# Editing a minibinder against male-specific submandibular salivary gland protein

The target, male-specific submandibular salivary gland protein from muroid rodents: MVKFLLLALALGVSCAQHQNLEVSPSEVDGKWHSLYIAADNKSKVSEGGPLRVYVKHLECSDECQTFTIKFYTKVENVCQEHRVVGRKGKDGKYITDFSGQNYFHVVEKADDTMTFHNVNVDDSGKTNVILVVGKGESSSIEQKQRFEKTAEKYDIPKENIEHLVTTDTCNQ

The starting binder, 75 residues long: NPPELSPEEQEEREISNYYQAKKIFKARMARKRKRYRRRRKGLGGEEAEKAEQAEREEEQLMFIDFLEAFMEQNQ

Modelled complex:
Amino acid sequence: MVKFLLLALALGVSCAQHQNLEVSPSEVDGKWHSLYIAADNKSKVSEGGPLRVYVKHLECSDECQTFTIKFYTKVENVCQEHRVVGRKGKDGKYITDFSGQNYFHVVEKADDTMTFHNVNVDDSGKTNVILVVGKGESSSIEQKQRFEKTAEKYDIPKENIEHLVTTDTCNQ
Amino acid sequence: NPPELSPEEQEEREISNYYQAKKIFKARMARKRKRYRRRRKGLGGEEAEKAEQAEREEEQLMFIDFLEAFMEQNQ
């Protein structure tokens, strides 16, 4: 009896610290905008970086077992539109193929924002990426502060944070 | 049990497996891409564009399945 109670508490605490939040189509589907992005390899998300993604649309299907991301990147200041599809793997993370292999999951959600942790693997190695998207095109000081705390959890320096709203210049 | 890989060795193996899987998958998909091109020849511009997008999404999901199986075999 006591052993099972202690195990349940330990599992509960562990889930709270490294959350993989479940989502539904009603929470995901629609227009979104990238607000902040951060990576432990800053060059991947700085201007011209391959993982500097300007999200436009998200949707999921099959009880969110399939996830579709419409976004753009900029190459020499020219917008490149992408539509990337992935599915949930056995560990509950979504797997996609874009600029390498990607494994992502939702780590925070609110009425108007959703935050992802993604691990990208390419020929330069592994890169941890945190991205927050919002339903509106603006961001608040509270959103910035919350994002900074999340980046700190993933050992990503504050100087590696990029504010994407002012450079989101491609057509939705 | 096999020797414990360092984090750097685990990363190098994961990178190598990804690119090897991608190379093999691309080779396997060559015949299917030919069939896709034939199918699109009879469609109008917008309809052809939608078919191409659907084909790209199908290939992406097929690759994910292939890659997962490949990684399990080469752990």

The site lay mostly on target strands and loops. The binder's first helix faced target Asp97, Gln101 and the stretch from Val121 to Lys126. Its second covered target Val85 and Ile95, with acidic side chains meeting Arg83, Arg87 and Lys90. All structures and binding effects here were computed, not measured, and may be mistaken.

## Glu14→Arg, Glu57→Ser, Glu72→Asp

This mutant was predicted to bind far more weakly than the start. The three glutamates had paired with target Lys126, Arg83 and Lys90, respectively. Disturbing those salt bridges may have hurt, but no reliable pose emerged.

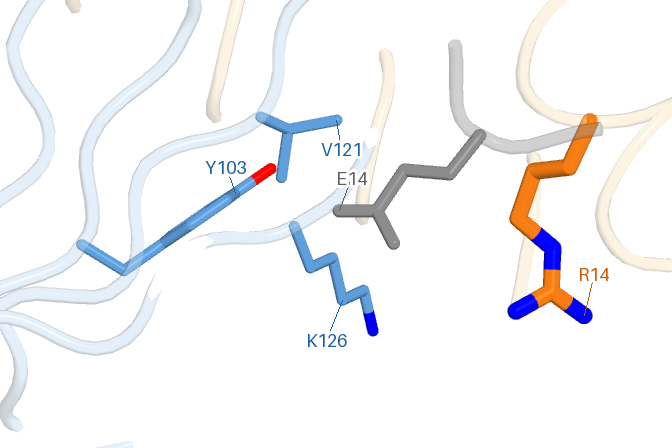
Glu14→Arg, overlaid on the earlier pose, near target Tyr103, Val121 and Lys126 (old side chain gray, new orange, target blue). The close-ups each come from a single predicted structure, whose polar contacts are dashed; the text counts only contacts that most of the models share.

## Arg13→Leu, Glu14→Gln, Met71→Leu

By the score, this combination was far inferior. Binder Gln14 lost the glutamate's contacts with target Val121 and Lys126, while position 13 stayed unengaged. Binder Leu71 reached target Leu5 and Leu9, apparently too little compensation.

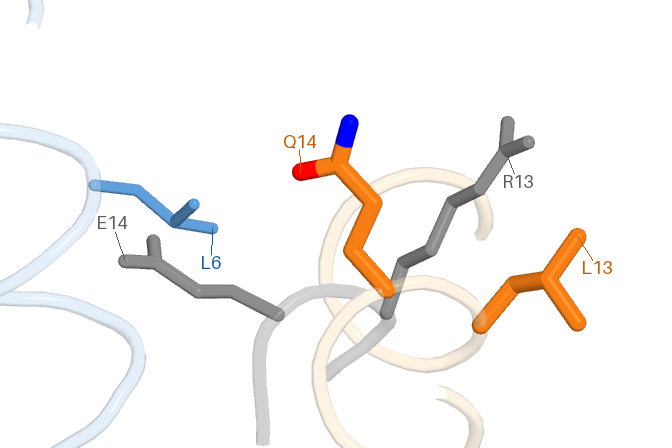
Glu14→Gln and Arg13→Leu in the new pose, with target Leu6.

## Glu11→Ile, Glu14→Met, Tyr19→His

These first-helix edits were expected to reduce affinity sharply. They replaced residues that had made polar bonds to target Lys126 and Asp123, but the mutant could not be placed reliably, leaving its contacts unknown.

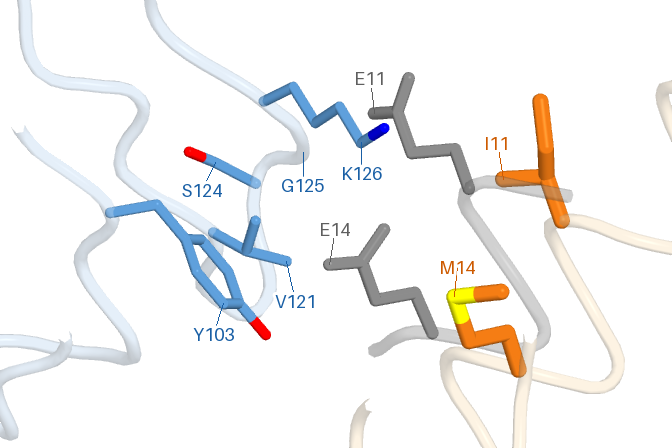
Glu14→Met and Glu11→Ile, overlaid on the earlier pose, near target Val121, Gly125 and Lys126.

## Glu14→Phe, Glu57→Asp, Ile64→Gly

Much weaker binding was predicted. Binder Ile64 had rested against target Gly86, Arg87 and Ile95; glycine, which lacks a side chain and tends to destabilize helices, only grazed Ile95. The binder shifted, its Phe14 meeting target Lys3 and Leu6, although its Asp57 kept the bridge to target Arg83.

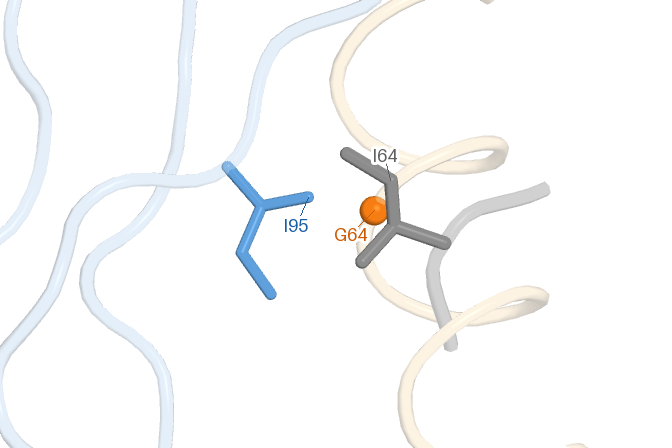
Ile64→Gly in the new pose, beside target Ile95.

## Glu11→Ile, Glu14→Gln, Gln53→Glu

This mutant was predicted to bind more tightly and became the running best, carrying all three edits forward. Binder Ile11 still lay against target Gly125 and Lys126, though without the backbone hydrogen bond. Binder Gln14 traded the Lys126 salt bridge for hydrogen bonds to target Gln101, and binder Glu53 added a bridge to target Arg83.

An amide can both donate and accept hydrogen bonds, and an acid complements arginine, so either could have helped. Yet Ile11 and Gln14 had each appeared in an inferior mutant, suggesting that accompanying edits mattered.

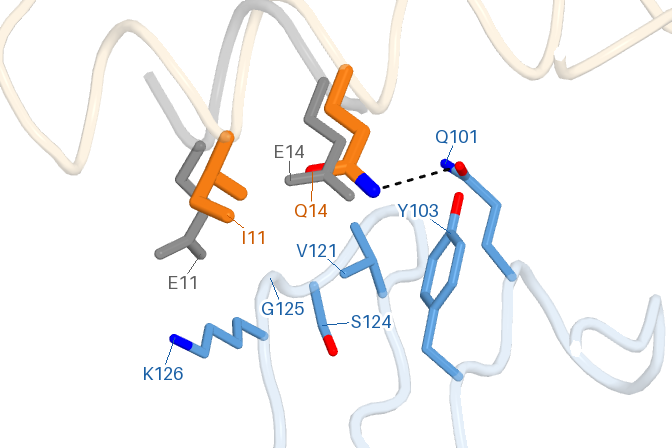
Glu14→Gln and Glu11→Ile with target Gln101, Val121, Gly125 and Lys126.

## Ile11→Asp, Ile15→Phe, Glu53→Gln

The score placed this mutant below the running best. Binder Asp11 gained a salt bridge to target Lys126, and Phe15 extended its packing to target Asp123. Those gains were perhaps outweighed as binder position 53 lost its bridge to target Arg83 and binder Tyr19 left target Asp123.

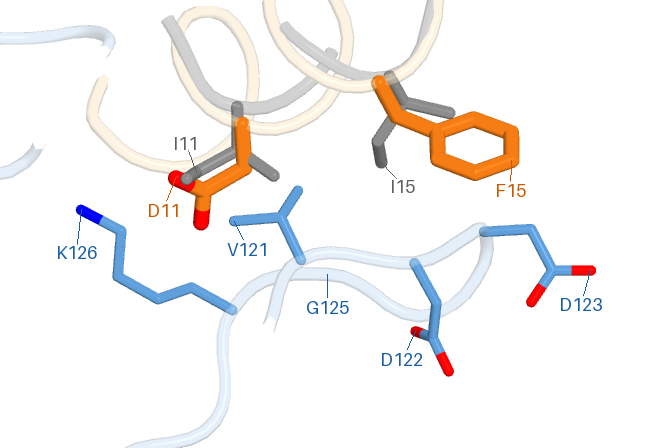
Ile15→Phe and Ile11→Asp in the new pose, with target Val121, Asp122, Asp123 and Lys126.

## Gln14→Phe, Ile15→Asn, Asp65→Gln

A large loss of affinity was expected here. Binder Phe14 reached target Leu7 and Leu11 and kept the backbone hydrogen bond with Gln101, but its ring could not replace the amide's bond. Binder Asn15 gave up target Val121, and neutral Gln65 lost the salt bridge to target Arg87.

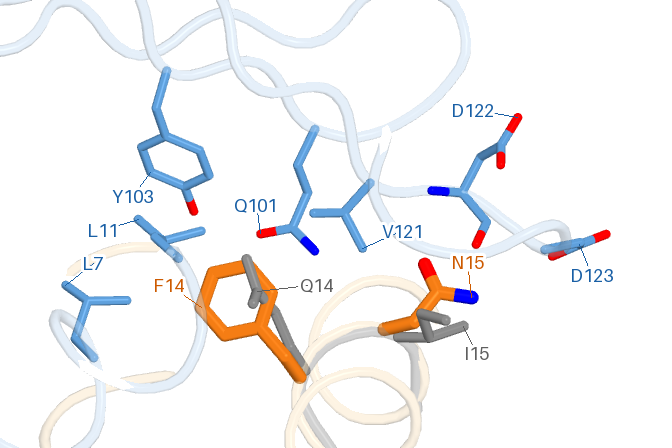
Gln14→Phe and Ile15→Asn in the new pose, with target Leu7, Leu11, Gln101 and Val121.

## Gln14→Arg, Tyr18→Asn, Glu53→Asp

This trio proved far inferior by the score. Binder Tyr18 had hydrogen-bonded to target Asp97 and lain across Gly100 and Gln101. Asparagine was probably too small to do both, though no dependable pose was available to check.

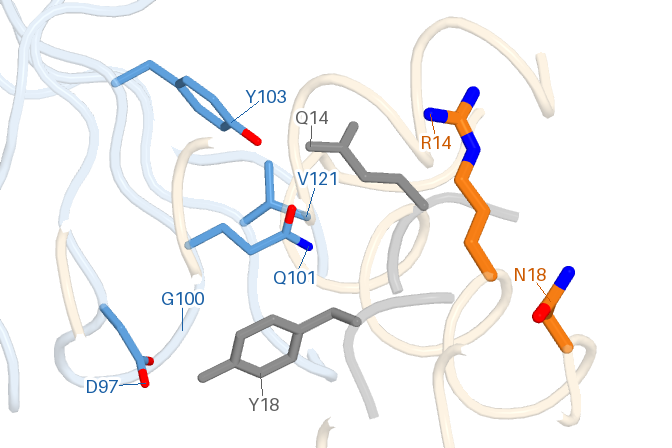
Gln14→Arg and Tyr18→Asn, overlaid on the earlier pose, near target Asp97, Gly100 and Gln101.

## Lys23→Ala, Arg31→Gly, Glu55→His

Predicted binding weakened greatly. None of the original residues had steadily touched the target, and the new pose was uncertain, so contacts did not explain the result. Glycine may have loosened the first helix.

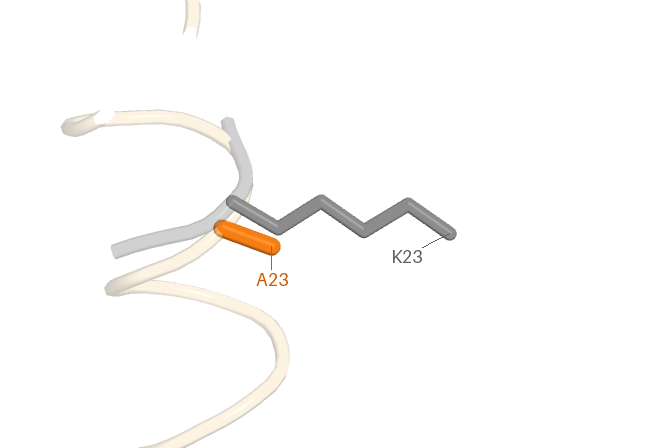
Lys23→Ala, overlaid on the earlier pose, with no target residue close enough to draw.

## Gln14→Arg, Glu68→Ala, Glu72→His

Together, these edits were expected to reduce affinity greatly. Binder Arg14 swapped the side-chain bond to target Gln101 for one to Tyr103. On the second helix, Ala68 and His72 made no lasting contact where the acids had paired with target Arg87 and Lys90, plausibly a costly loss of charge matching.

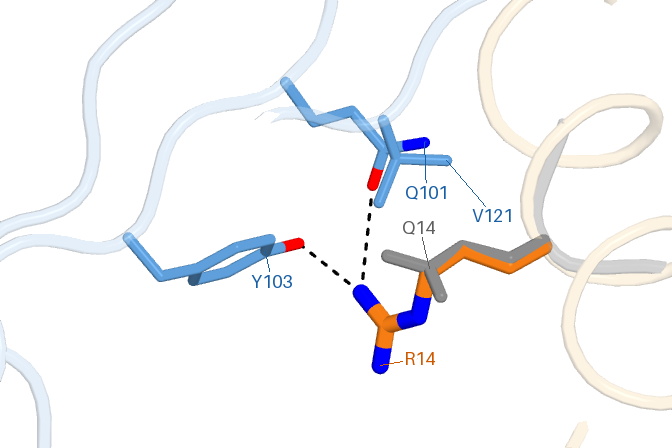
Gln14→Arg with target Gln101, Tyr103 and Val121.

## Tyr19→His, Lys34→Ala, Glu53→Ile

The result was a far inferior score. Binder Ile53 still touched target Arg83 but could not pair with its charge. The binder moved: its Gln14 lost both bonds to target Gln101, and its His19 merely brushed target Val2 instead of meeting Asp123. Binder position 34 remained out of contact.

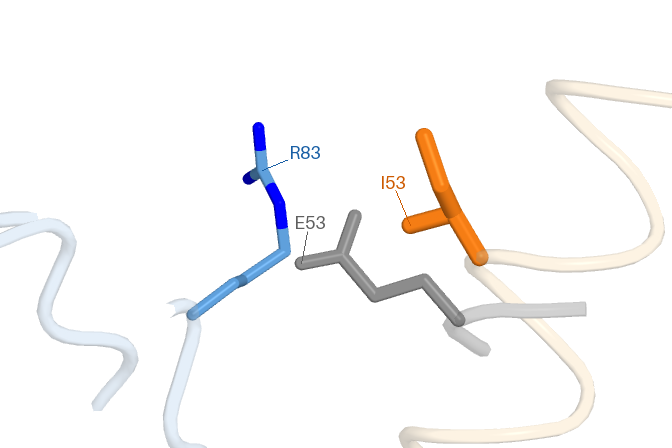
Glu53→Ile in the new pose, beside target Arg83.

## Tyr18→Phe, Gln60→Tyr, Phe63→Trp

This mutant was predicted to bind much more weakly. Binder Phe18 lacked a hydroxyl for target Asp97, Trp63 brought bulk to a position touching that same aspartate, and Tyr60 replaced an amide bonded to the target backbone at Arg83 and Val85. Without a trustworthy pose, these remained only possible causes.

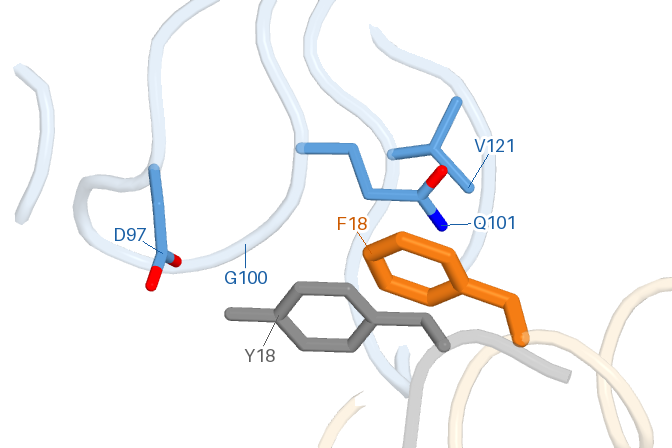
Tyr18→Phe, overlaid on the earlier pose, near target Asp97, Gly100 and Gln101.

## Asn17→Leu, Tyr19→His, Lys26→Asn

These edits were expected to enhance affinity, and all three entered the running best. Binder His19 hydrogen-bonded to target Asp123, where tyrosine had only rested, while positions 17 and 26 stayed unengaged. Elsewhere, binder Ile64 gained target Thr96, and binder Glu68 bonded to the backbone of target Lys90.

Histidine's ring can donate a hydrogen bond to a carboxylate, which may have helped. However, His19 had also appeared in two far inferior mutants and could not take sole credit.

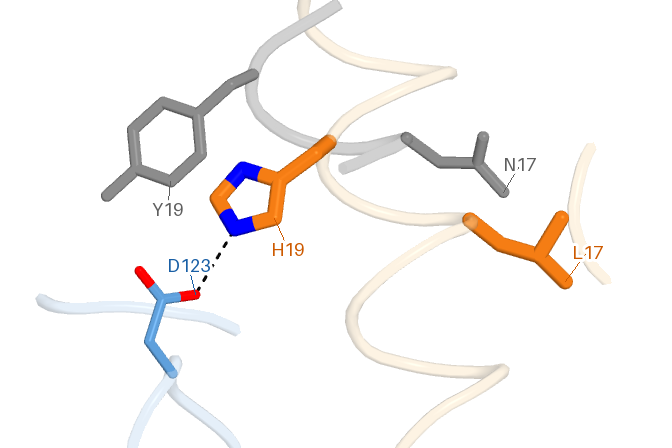
Tyr19→His and Asn17→Leu with target Asp123.

## Glu8→Asp, Phe25→His, Lys32→Leu

Predicted affinity was essentially unchanged, so the running best stood. Fittingly, none of these first-helix positions held a steady target contact before or after.

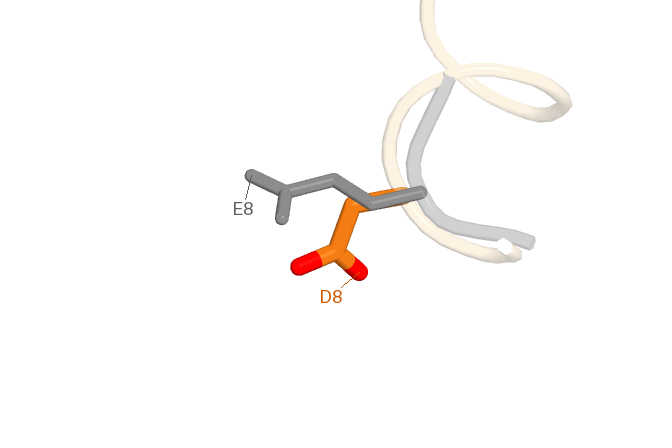
Glu8→Asp, with no target residue close enough to draw.

## His19→Asn, Gln60→Thr, Leu67→Phe

The prediction was for far weaker binding. Binder Asn19 preserved the bond to target Asp123, and Phe67 leaned on target Gln101. Binder Thr60, presumably too short, touched target Val85 but lost glutamine's hydrogen bonds to that strand's backbone. Neighbouring Leu61 also lost target Thr66 and Gly86.

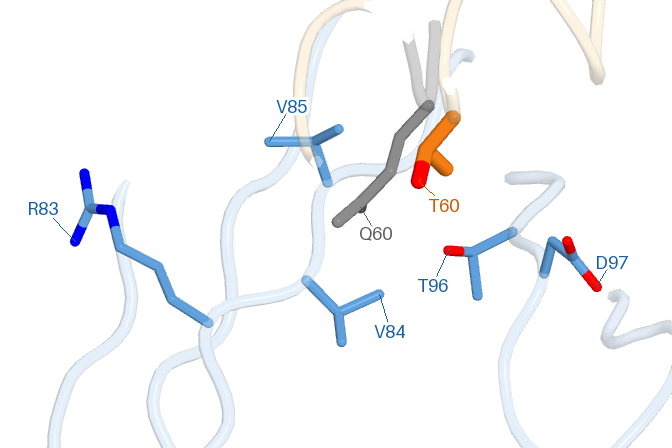
Gln60→Thr with target Arg83, Val84 and Val85.

## Gln10→Met, Ile11→Leu, Glu68→Leu

This mutant scored about level with the running best and was not kept. Binder Leu11 added target Val121, while Met10 let go of target Ala10. Binder Leu68 retained target Ile95, although the bonds from binder positions 68 and 72 to target Lys90 disappeared. Those bonds were perhaps dispensable, or offset by new packing.

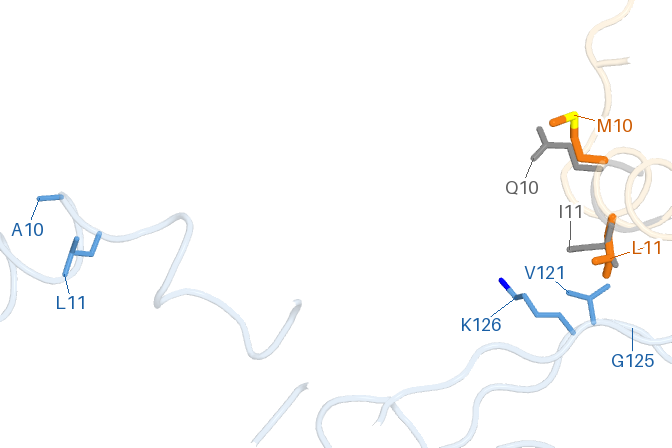
Ile11→Leu and Gln10→Met with target Ala10, Val121, Gly125 and Lys126.

## The final design and what the target wants

The overall best, superior to the start by the score, carried Glu11→Ile, Glu14→Gln, Asn17→Leu, Tyr19→His, Lys26→Asn and Gln53→Glu: NPPELSPEEQIERQISLYHQAKKIFNARMARKRKRYRRRRKGLGGEEAEKAEEAEREEEQLMFIDFLEAFMEQNQ

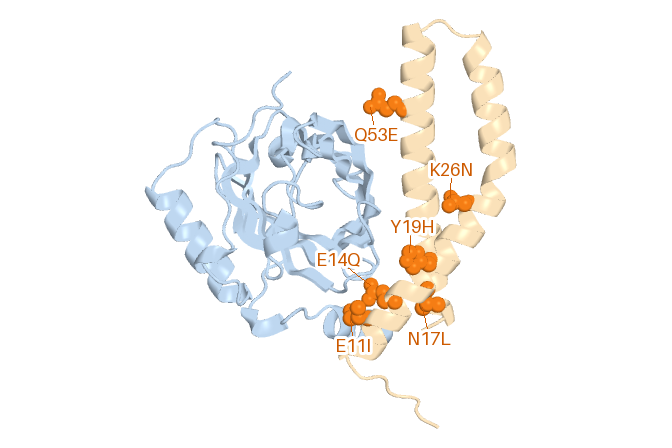
The final complex, with the target pale blue, the binder pale orange and side chains that differ from the start as orange spheres.

Because edits always came in threes, each position's preference remained an inference. On the binder's first helix, the predictions favored aliphatic residues at 11 and 15 against the target's Val121–Lys126 stretch, glutamine at 14 for target Gln101, and a hydrogen-bond donor such as histidine at 19 for target Asp123. Binder Tyr18 and Lys22 supplied a hydroxyl and a positive charge for target Asp97.

On the second helix, they favored acids at 53, 57 and 65 facing target Arg83 and Arg87, a long amide at 60 to reach the strand backbone, and hydrophobic bulk at 61 and 64 over target Val85 and Ile95. Binder position 68 tolerated leucine, which kept the Ile95 contact.

The predictions disfavored mutants that put glycine into either helix, placed arginine or phenylalanine at 14, replaced binder Tyr18 or Gln60, or removed the charge at 53, 57 or 65 opposite the target's arginines.